Interviewer: The target is an HPt domain-containing protein: MSATTKEQPTPQTTPTKDPVNKKKETKVTDEEPLSKNTEDNDDSKVVNIDDLIDMNTFDQLLDMDDEDDHEFSYSIVQDYFKQAEVTFEDMDAALDKKNLPELSRLGHFLKGSSAAIGLKKVKATCEKIQNIGNCKDETGSSDLNEADALKQISPLLPQVKAEYNEAEEYLKNFYEVQEAR

The starting minibinder is: QNSSEESLEALFYKLTYLIYEKDYYKLFLDEDVLKKVIKEIFDDEEVQKKAVKLIKIILKAFQ

Predicted starting complex, target first:
């Protein structure tokens, strides 16, 4: 089972894994060691910004700012942060009560809010939560019973929170650097 | 109340809430309807312009 990764988690074969982690479809790809590993941080903590932020969307939000003042766009982002954190608390409560319809509703809501800011990973995981809360698989293609849906949705909550924290840290730093100059 | 700084501060929440009611999402796909609805909700013309632009970003991202 080599898959590694590419897709892997386990991927096209299907069973176990390598927890390793994925990387890649490896395939894919020419970004193998050269582009990502040429930076000092690239080896250990680099976040692929194209996977984290949809810059086309985020730039549209920045374009709403006055020329030297990011106060508007940052207020929208801060409003999103408050909204997301409340939504995570509500998701935890809904999972504790095994309330799949509520998890689907909350996933749908946060998916749209995250997409509007450009948070690609959070959007993608929220879509999975939405589908599984509606008793469908991650892609919305096949049915799941409630027990399997609860089992599959449970690990997605810590995952989406981690993805959110990564994006939040990037965005706070982005605005902090803009304020410095 | 003129530019209503409080309206701007809650703007993203208000708009995302409206969109996730299914009827408003579909209504907002027609730009003329979107502008009319926003004029009914917000009094300040600058807030109205920002709301329309932000909704277009949200709708495009939502696909």
């Amino acid at each position: 089972m080599s898959a590694t990764t590419k897709e892997q988690p386990t991927p096209q074969t299907t069973p176990t894994k390598d927890p390793v982690n994925k990387k890649k479809e490896t395939k894919v790809t020419d970004e193998e060691p050269l582009s990502k590993n040429t930076e000092d941080n690239d080896d250990s903590k680099v976040v692929n910004i194209d996977d984290l932020i949809d810059m086309n969307t985020f730039d549209q939000l920045l374009d709403m700012d006055d020329e030297d003042d990011h106060e508007f766009s940052y207020s929208i982002v801060q409003d999103y942060f408050k909204q997301a954190e409340v939504t995570f608390e509500d998701m935890d409560a809904a999972l504790d009560k095994k309330n799949l319809p509520e998890l689907s509703r909350l996933g749908h809501f946060l998916k749209g809010s995250s997409a509007a800011i450009g948070l690609k990973k959070v959007k993608a995981t929220c879509e999975k939560i939405q589908n599984i809360g509606n008793c469908k698989d991650e892609t919305g293609s096949s049915d799941l019973n409630e027990a399997d849906a609860l089992k599959q949705i449970s690990p997605l909550l810590p995952q989406v929170k981690a993805e959110y924290n990564e994006a939040e840290e990037y965005l706070k730093n982005f605005y902090e650097v803009q304020e410095a100059r | 109340q003129n530019s209503s700084e409080e309206s701007l501060e809650a703007l993203f929440y208000k708009l995302t809430y409206l969109i996730y009611e299914k009827d408003y999402y579909k209504l907002f796909l027609d730009e003329d309807v979107l502008k009319k609805v926003i004029k009914e909700i917000f009094d300040d013309e600058e807030v109205q312009k920002k709301a329309v632009k932000l909704i277009k970003i949200i709708l495009k991202a939502f696909q």

Designer: Every structure and every effect on binding here comes from computation, not experiment.

Interviewer: The first trial is L8Y, at a binder loop position resting against the target's Phe72. Does it loosen the binder's hold?

Designer: No, the predicted hold becomes firmer, and L8Y joins the running best. Tyr8 meets the same Phe72, and its ring may suit that aromatic neighbour better than leucine does.

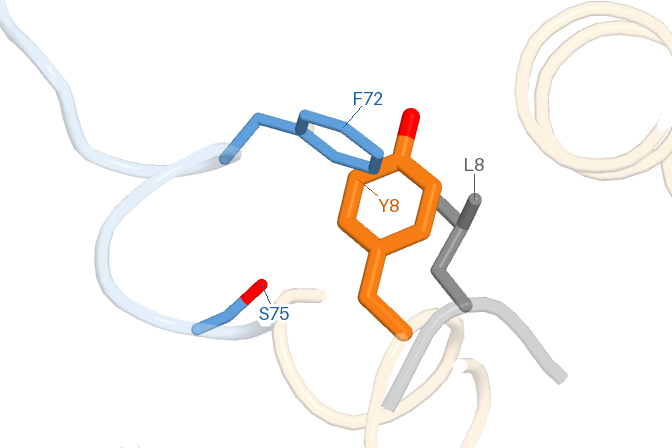
L8Y beside target Phe72 and Ser75, with the old side chain gray, the new one orange and target residues blue. These views use one predicted model apiece and draw its polar contacts as dashes; only those that persist from model to model count as bonds in the text.

Interviewer: The binder's Lys50, in helix 4, touches target Met64 and Phe72, hydrogen-bonds to the Met64 backbone and forms a salt bridge with Asp66. Would binding suffer with K50E?

Designer: Yes, predicted binding suffers, so lysine stays. Glutamate keeps the packing but loses both polar links, and binder Thr16 leaves target Phe109. A carboxylate cannot donate that hydrogen bond, and Asp66 probably repels it.

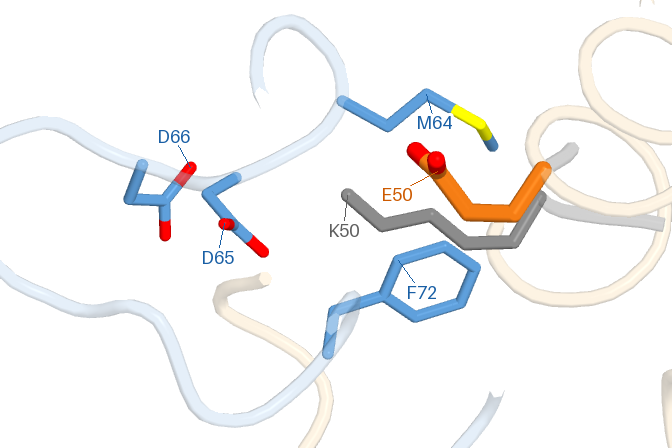
K50E with target Met64, Asp65, Asp66 and Phe72.

Interviewer: Y8S replaces the binder ring lying against target Phe72. Would that count as affinity maturation?

Designer: No, it erodes predicted affinity, and Tyr8 stays. Serine makes no lasting contact, and binder Lys50 loses its bond to the target backbone. The order of tyrosine, then leucine, then serine suggests that covering Phe72 matters.

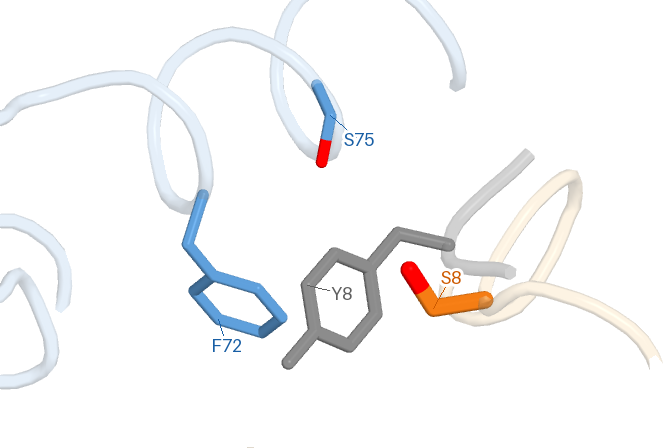
Y8S with target Phe72 and Ser75.

Interviewer: The binder's terminal Gln1 only grazes target Glu71. Q1N: keep or toss?

Designer: Either, as predicted binding is unaffected; the running best retains glutamine. Asn1 has no stable contact, and binder Thr16 slips off target Phe109, apparently at little cost.

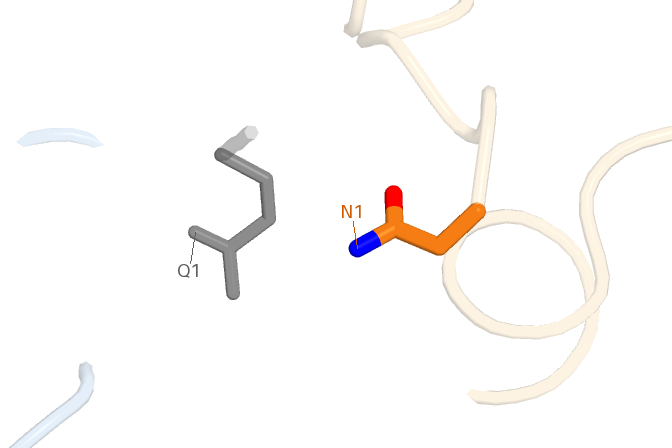
Q1N, with the old binder overlaid on the new pose and no target residue close enough to draw.

Interviewer: Tyr20, in the binder's helix 1, lies against target His108, Phe109 and Gly112. Does Y20H weaken the hold?

Designer: No, the modelled hold tightens, and Y20H is carried forward. His20 sits against target Arg105, His108 and Phe109 and hydrogen-bonds to His108, while binder Ile57 gains contact with target Ala116. The smaller ring probably places a polar nitrogen well while still packing.

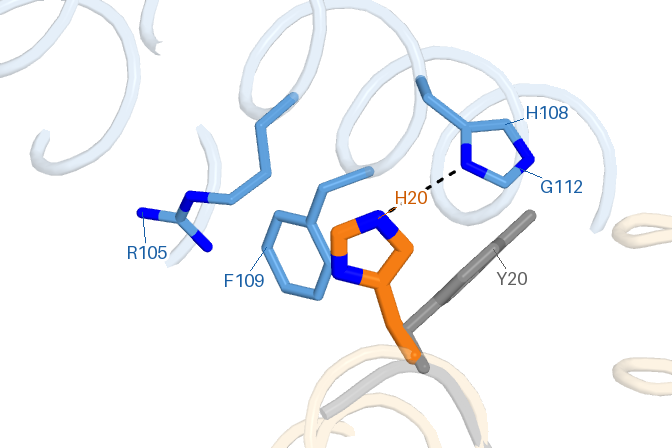
Y20H with target Arg105, His108, Phe109 and Gly112.

Interviewer: Val37, in the binder's helix 3, has no lasting target contact. If V37I were made, would binding suffer?

Designer: No, it is predicted to hold steady, and valine stays. Isoleucine doesn't engage the target either, so its extra carbon presumably has nothing to offer.

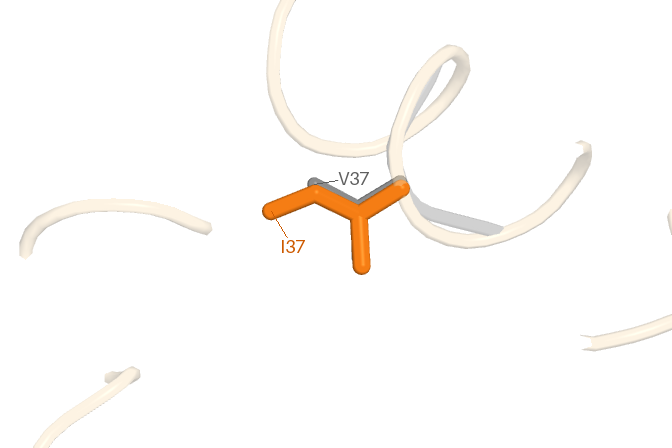
V37I, with no target residue near enough to draw.

Interviewer: Binder Thr16, in helix 1, hydrogen-bonds to target Gln83 and touches Phe109; binder Leu54, in helix 4, meets target Met64 and Ile76. Would T16F/L54F mature affinity?

Designer: No, predicted affinity falls sharply, and both are dropped. Phe16 reaches target Phe109, Gly112 and Ser113 but forfeits the hydrogen bond, while Phe54 keeps leucine's partners. Binder Tyr13 gains target Asp79, but binder Phe12 loses its backbone bond to Asp79 and its contacts with Gln83 and Ala116. The added bulk may unseat helix 1, though neither replacement can be blamed alone.

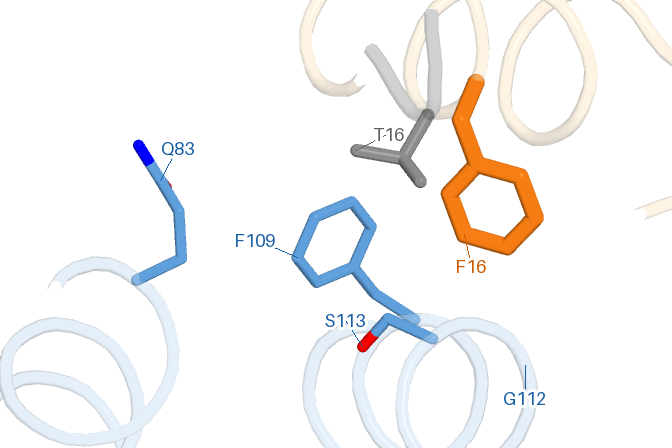
T16F with target Gln83, Phe109, Gly112 and Ser113.

Interviewer: Binder Lys50 still touches target Met64 and Phe72 and bonds to the Met64 backbone. K50W: keep or toss?

Designer: Toss; computed binding is far worse. Tryptophan touches both residues but, like glutamate, loses the hydrogen bond. The site seems to prefer a flexible, positively charged donor.

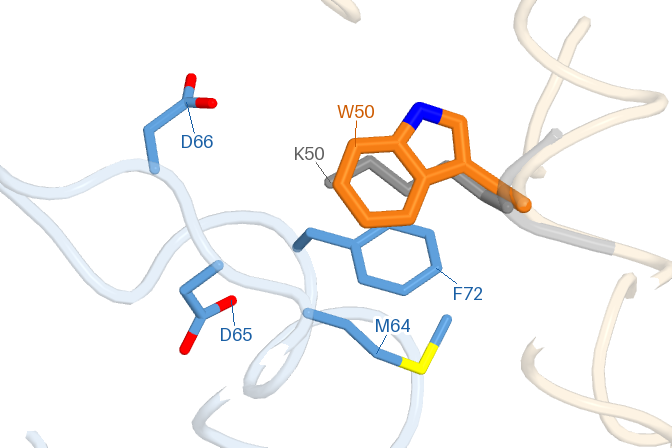
K50W with target Met64, Asp65, Asp66 and Phe72.

Interviewer: The binder's loop residue Glu5 has no consistent target partner. Does E5N reduce the hold?

Designer: No, the predicted hold is about the same, and Glu5 remains. Asparagine just brushes target Glu71, probably too lightly to matter.

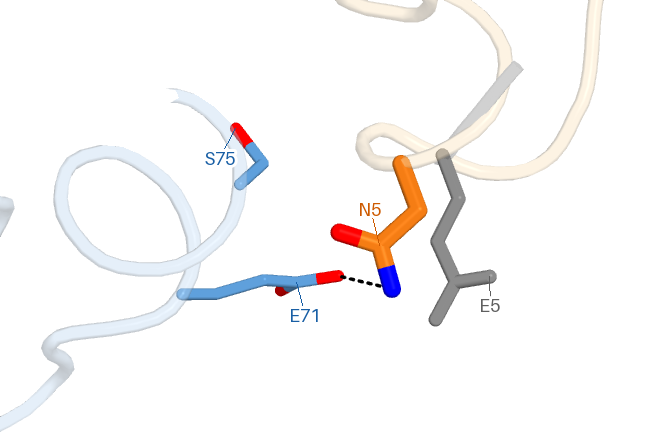
E5N with target Glu71 and Ser75.

Interviewer: Ile57, in the binder's helix 4, nestles against target Gln60 and Ala116. Would binding suffer with I57W?

Designer: Yes, severely in the prediction, so isoleucine stays. Tryptophan reaches the target's Thr57, Gln60 and Met64 and bonds to the Ala116 backbone. However, binder Leu11 loses target Ile76, and binder His20 loses both its packing and its bond with target His108. The large ring may gain local contacts by shifting the rest of the binder.

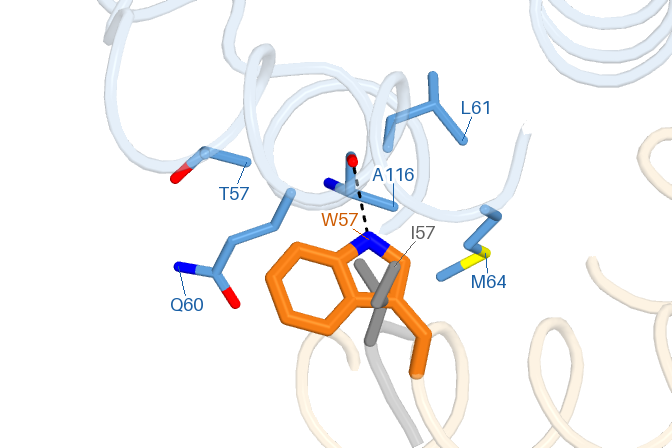
I57W with target Thr57, Gln60, Leu61, Met64 and Ala116.

Interviewer: The binder's loop residue Ala10 hydrogen-bonds through its backbone to target Asp79. Is A10K an affinity-maturing replacement?

Designer: No, computed affinity stays flat, and alanine is retained. Lysine keeps the backbone bond but forms no salt bridge, so a nearby opposite charge apparently isn't enough.

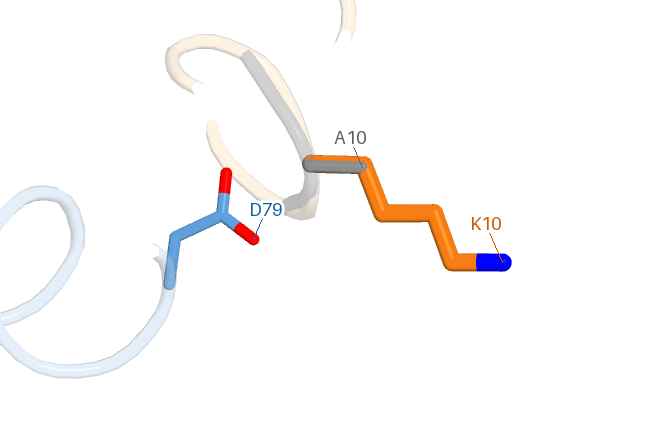
A10K with target Asp79, the old binder overlaid on the new pose.

Interviewer: Phe12, in the binder's helix 1, touches target Ile76, Asp79, Tyr80, Gln83, Ser113, Ala116 and Ile117, and its backbone bonds to Asp79. F12L: keep or toss?

Designer: Toss; predicted binding worsens greatly. Leucine keeps the backbone bond but no longer reaches Gln83, Ser113 or Ala116, and binder Thr16 loses its bond to Gln83. Although hydrophobic, leucine probably underfills a pocket that the ring spans.

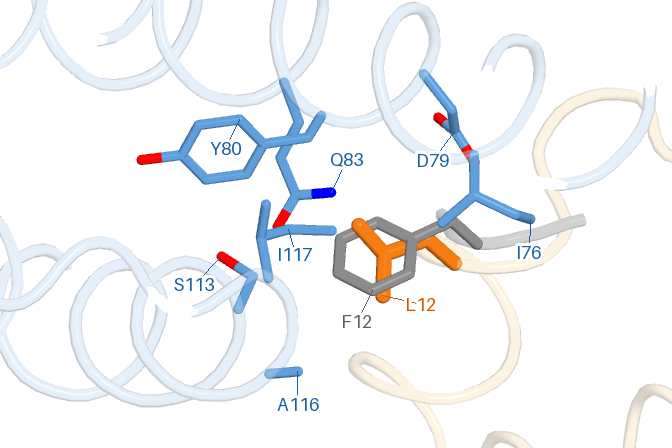
F12L with target Ile76, Asp79, Tyr80, Gln83, Ser113, Ala116 and Ile117.

Interviewer: Binder Glu5 lacks a stable partner, while Leu11, in helix 1, touches target Phe72 and Ile76 and bonds through its backbone to Asp79. Does E5M/L11M loosen the hold?

Designer: No, the modelled hold is essentially unchanged, and neither is adopted. Met11 preserves leucine's contacts and Met5 meets target Glu71, while binder Lys50 and Leu54 stop packing against target Met64. Gains and losses may cancel.

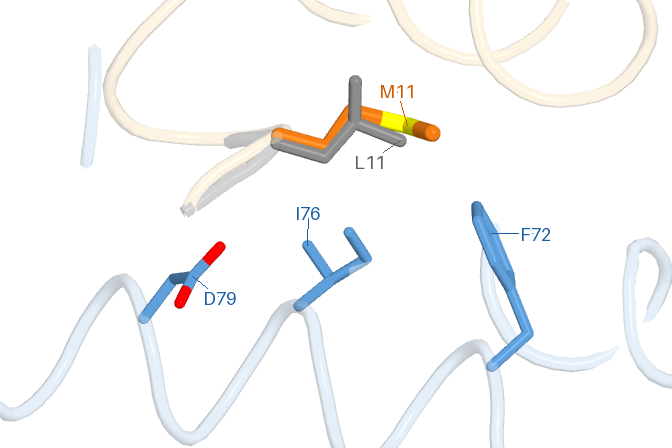
L11M with target Phe72, Ile76 and Asp79.

Interviewer: The binder's loop residue Glu9 skims target Lys82. Would binding suffer with E9Y?

Designer: No, it is expected to hold steady, and Glu9 stays. Tyrosine makes equally faint contact, suggesting that this position lies at the fringe of the interface.

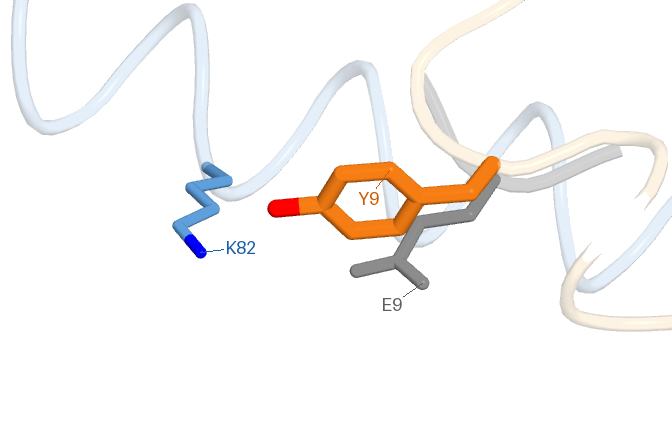
E9Y with target Lys82.

Interviewer: Back at binder Ala10, with its backbone bond to target Asp79, would A10N mature affinity?

Designer: No, predicted affinity is level, so alanine remains. The bond persists, though binder Leu54 loses target Met64. Alanine, lysine and asparagine probably behave alike because the main chain makes the contact.

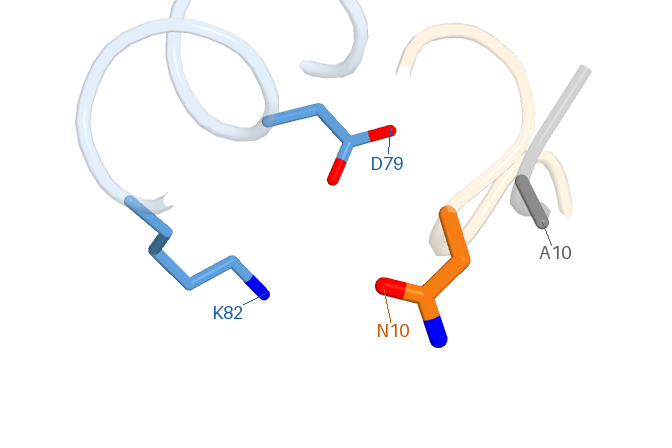
A10N with target Asp79 and Lys82.

Interviewer: Binder Tyr13, in helix 1, leans on target Gln83, while binder Val33, in helix 3, has no regular target contact. Y13I/V33K: keep or toss?

Designer: Keep; predicted binding improves, and both enter the running best. Ile13 rests against target Asp79, and Lys33 finds no lasting partner. Binder Phe12 loses target Gln83, and binder Leu54 loses target Met64. These contacts don't explain the gain, and neither replacement can take sole credit.

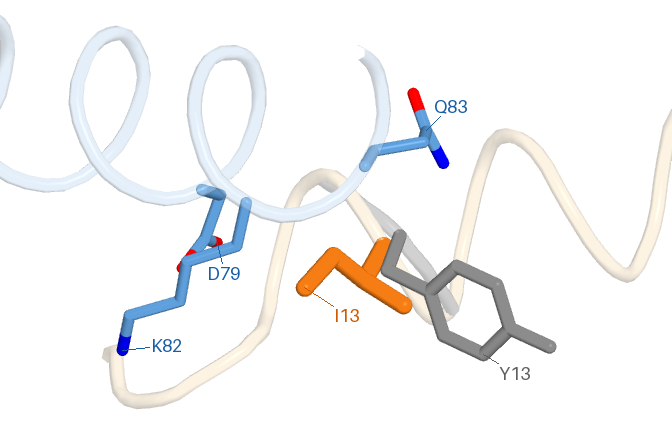
Y13I with target Asp79, Lys82 and Gln83.

Interviewer: Which design is best overall?

Designer: The one carrying L8Y/Y13I/Y20H/V33K, with a confidently modelled interface and far better predicted binding than the start: QNSSEESYEALFIKLTYLIHEKDYYKLFLDEDKLKKVIKEIFDDEEVQKKAVKLIKIILKAFQ

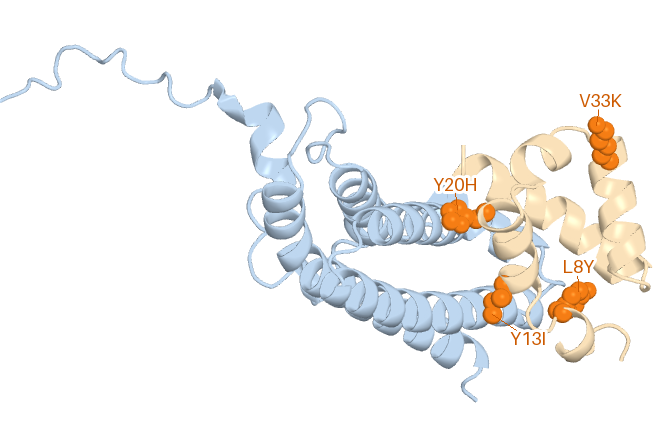
The final complex, with the target pale blue, the binder pale orange and side chains that differ from the start as orange spheres.

Interviewer: What does this target want from a binder?

Designer: The predictions favor an interface carried by helices 1 and 4, with help from the loop before helix 1. Binder Phe12 supplies an aromatic ring for the pocket around target Ile76, Tyr80 and Ile117, and binder Tyr8 covers target Phe72. Position 20 does well with histidine, a compact ring that bonds to target His108. Binder Thr16 offers a hydrogen bond to target Gln83, and in the final model binder Glu21 forms a salt bridge with target Arg105, though neither is tested alone. Binder Ile13 and Lys33 are supported only as a pair.

On helix 4, the predictions favor lysine at 50, donating to the target's Met64 backbone, and a moderately sized hydrophobic residue, isoleucine, at 57. They disfavor shrinking the rings at binder positions 8 and 12, glutamate at 50, tryptophan at 50 or 57, and phenylalanines at 16 and 54 together. The replacements tried at 1, 5, 9, 10 and 37 make little predicted difference, whereas extra bulk within the interface can cost more than its new contacts bring.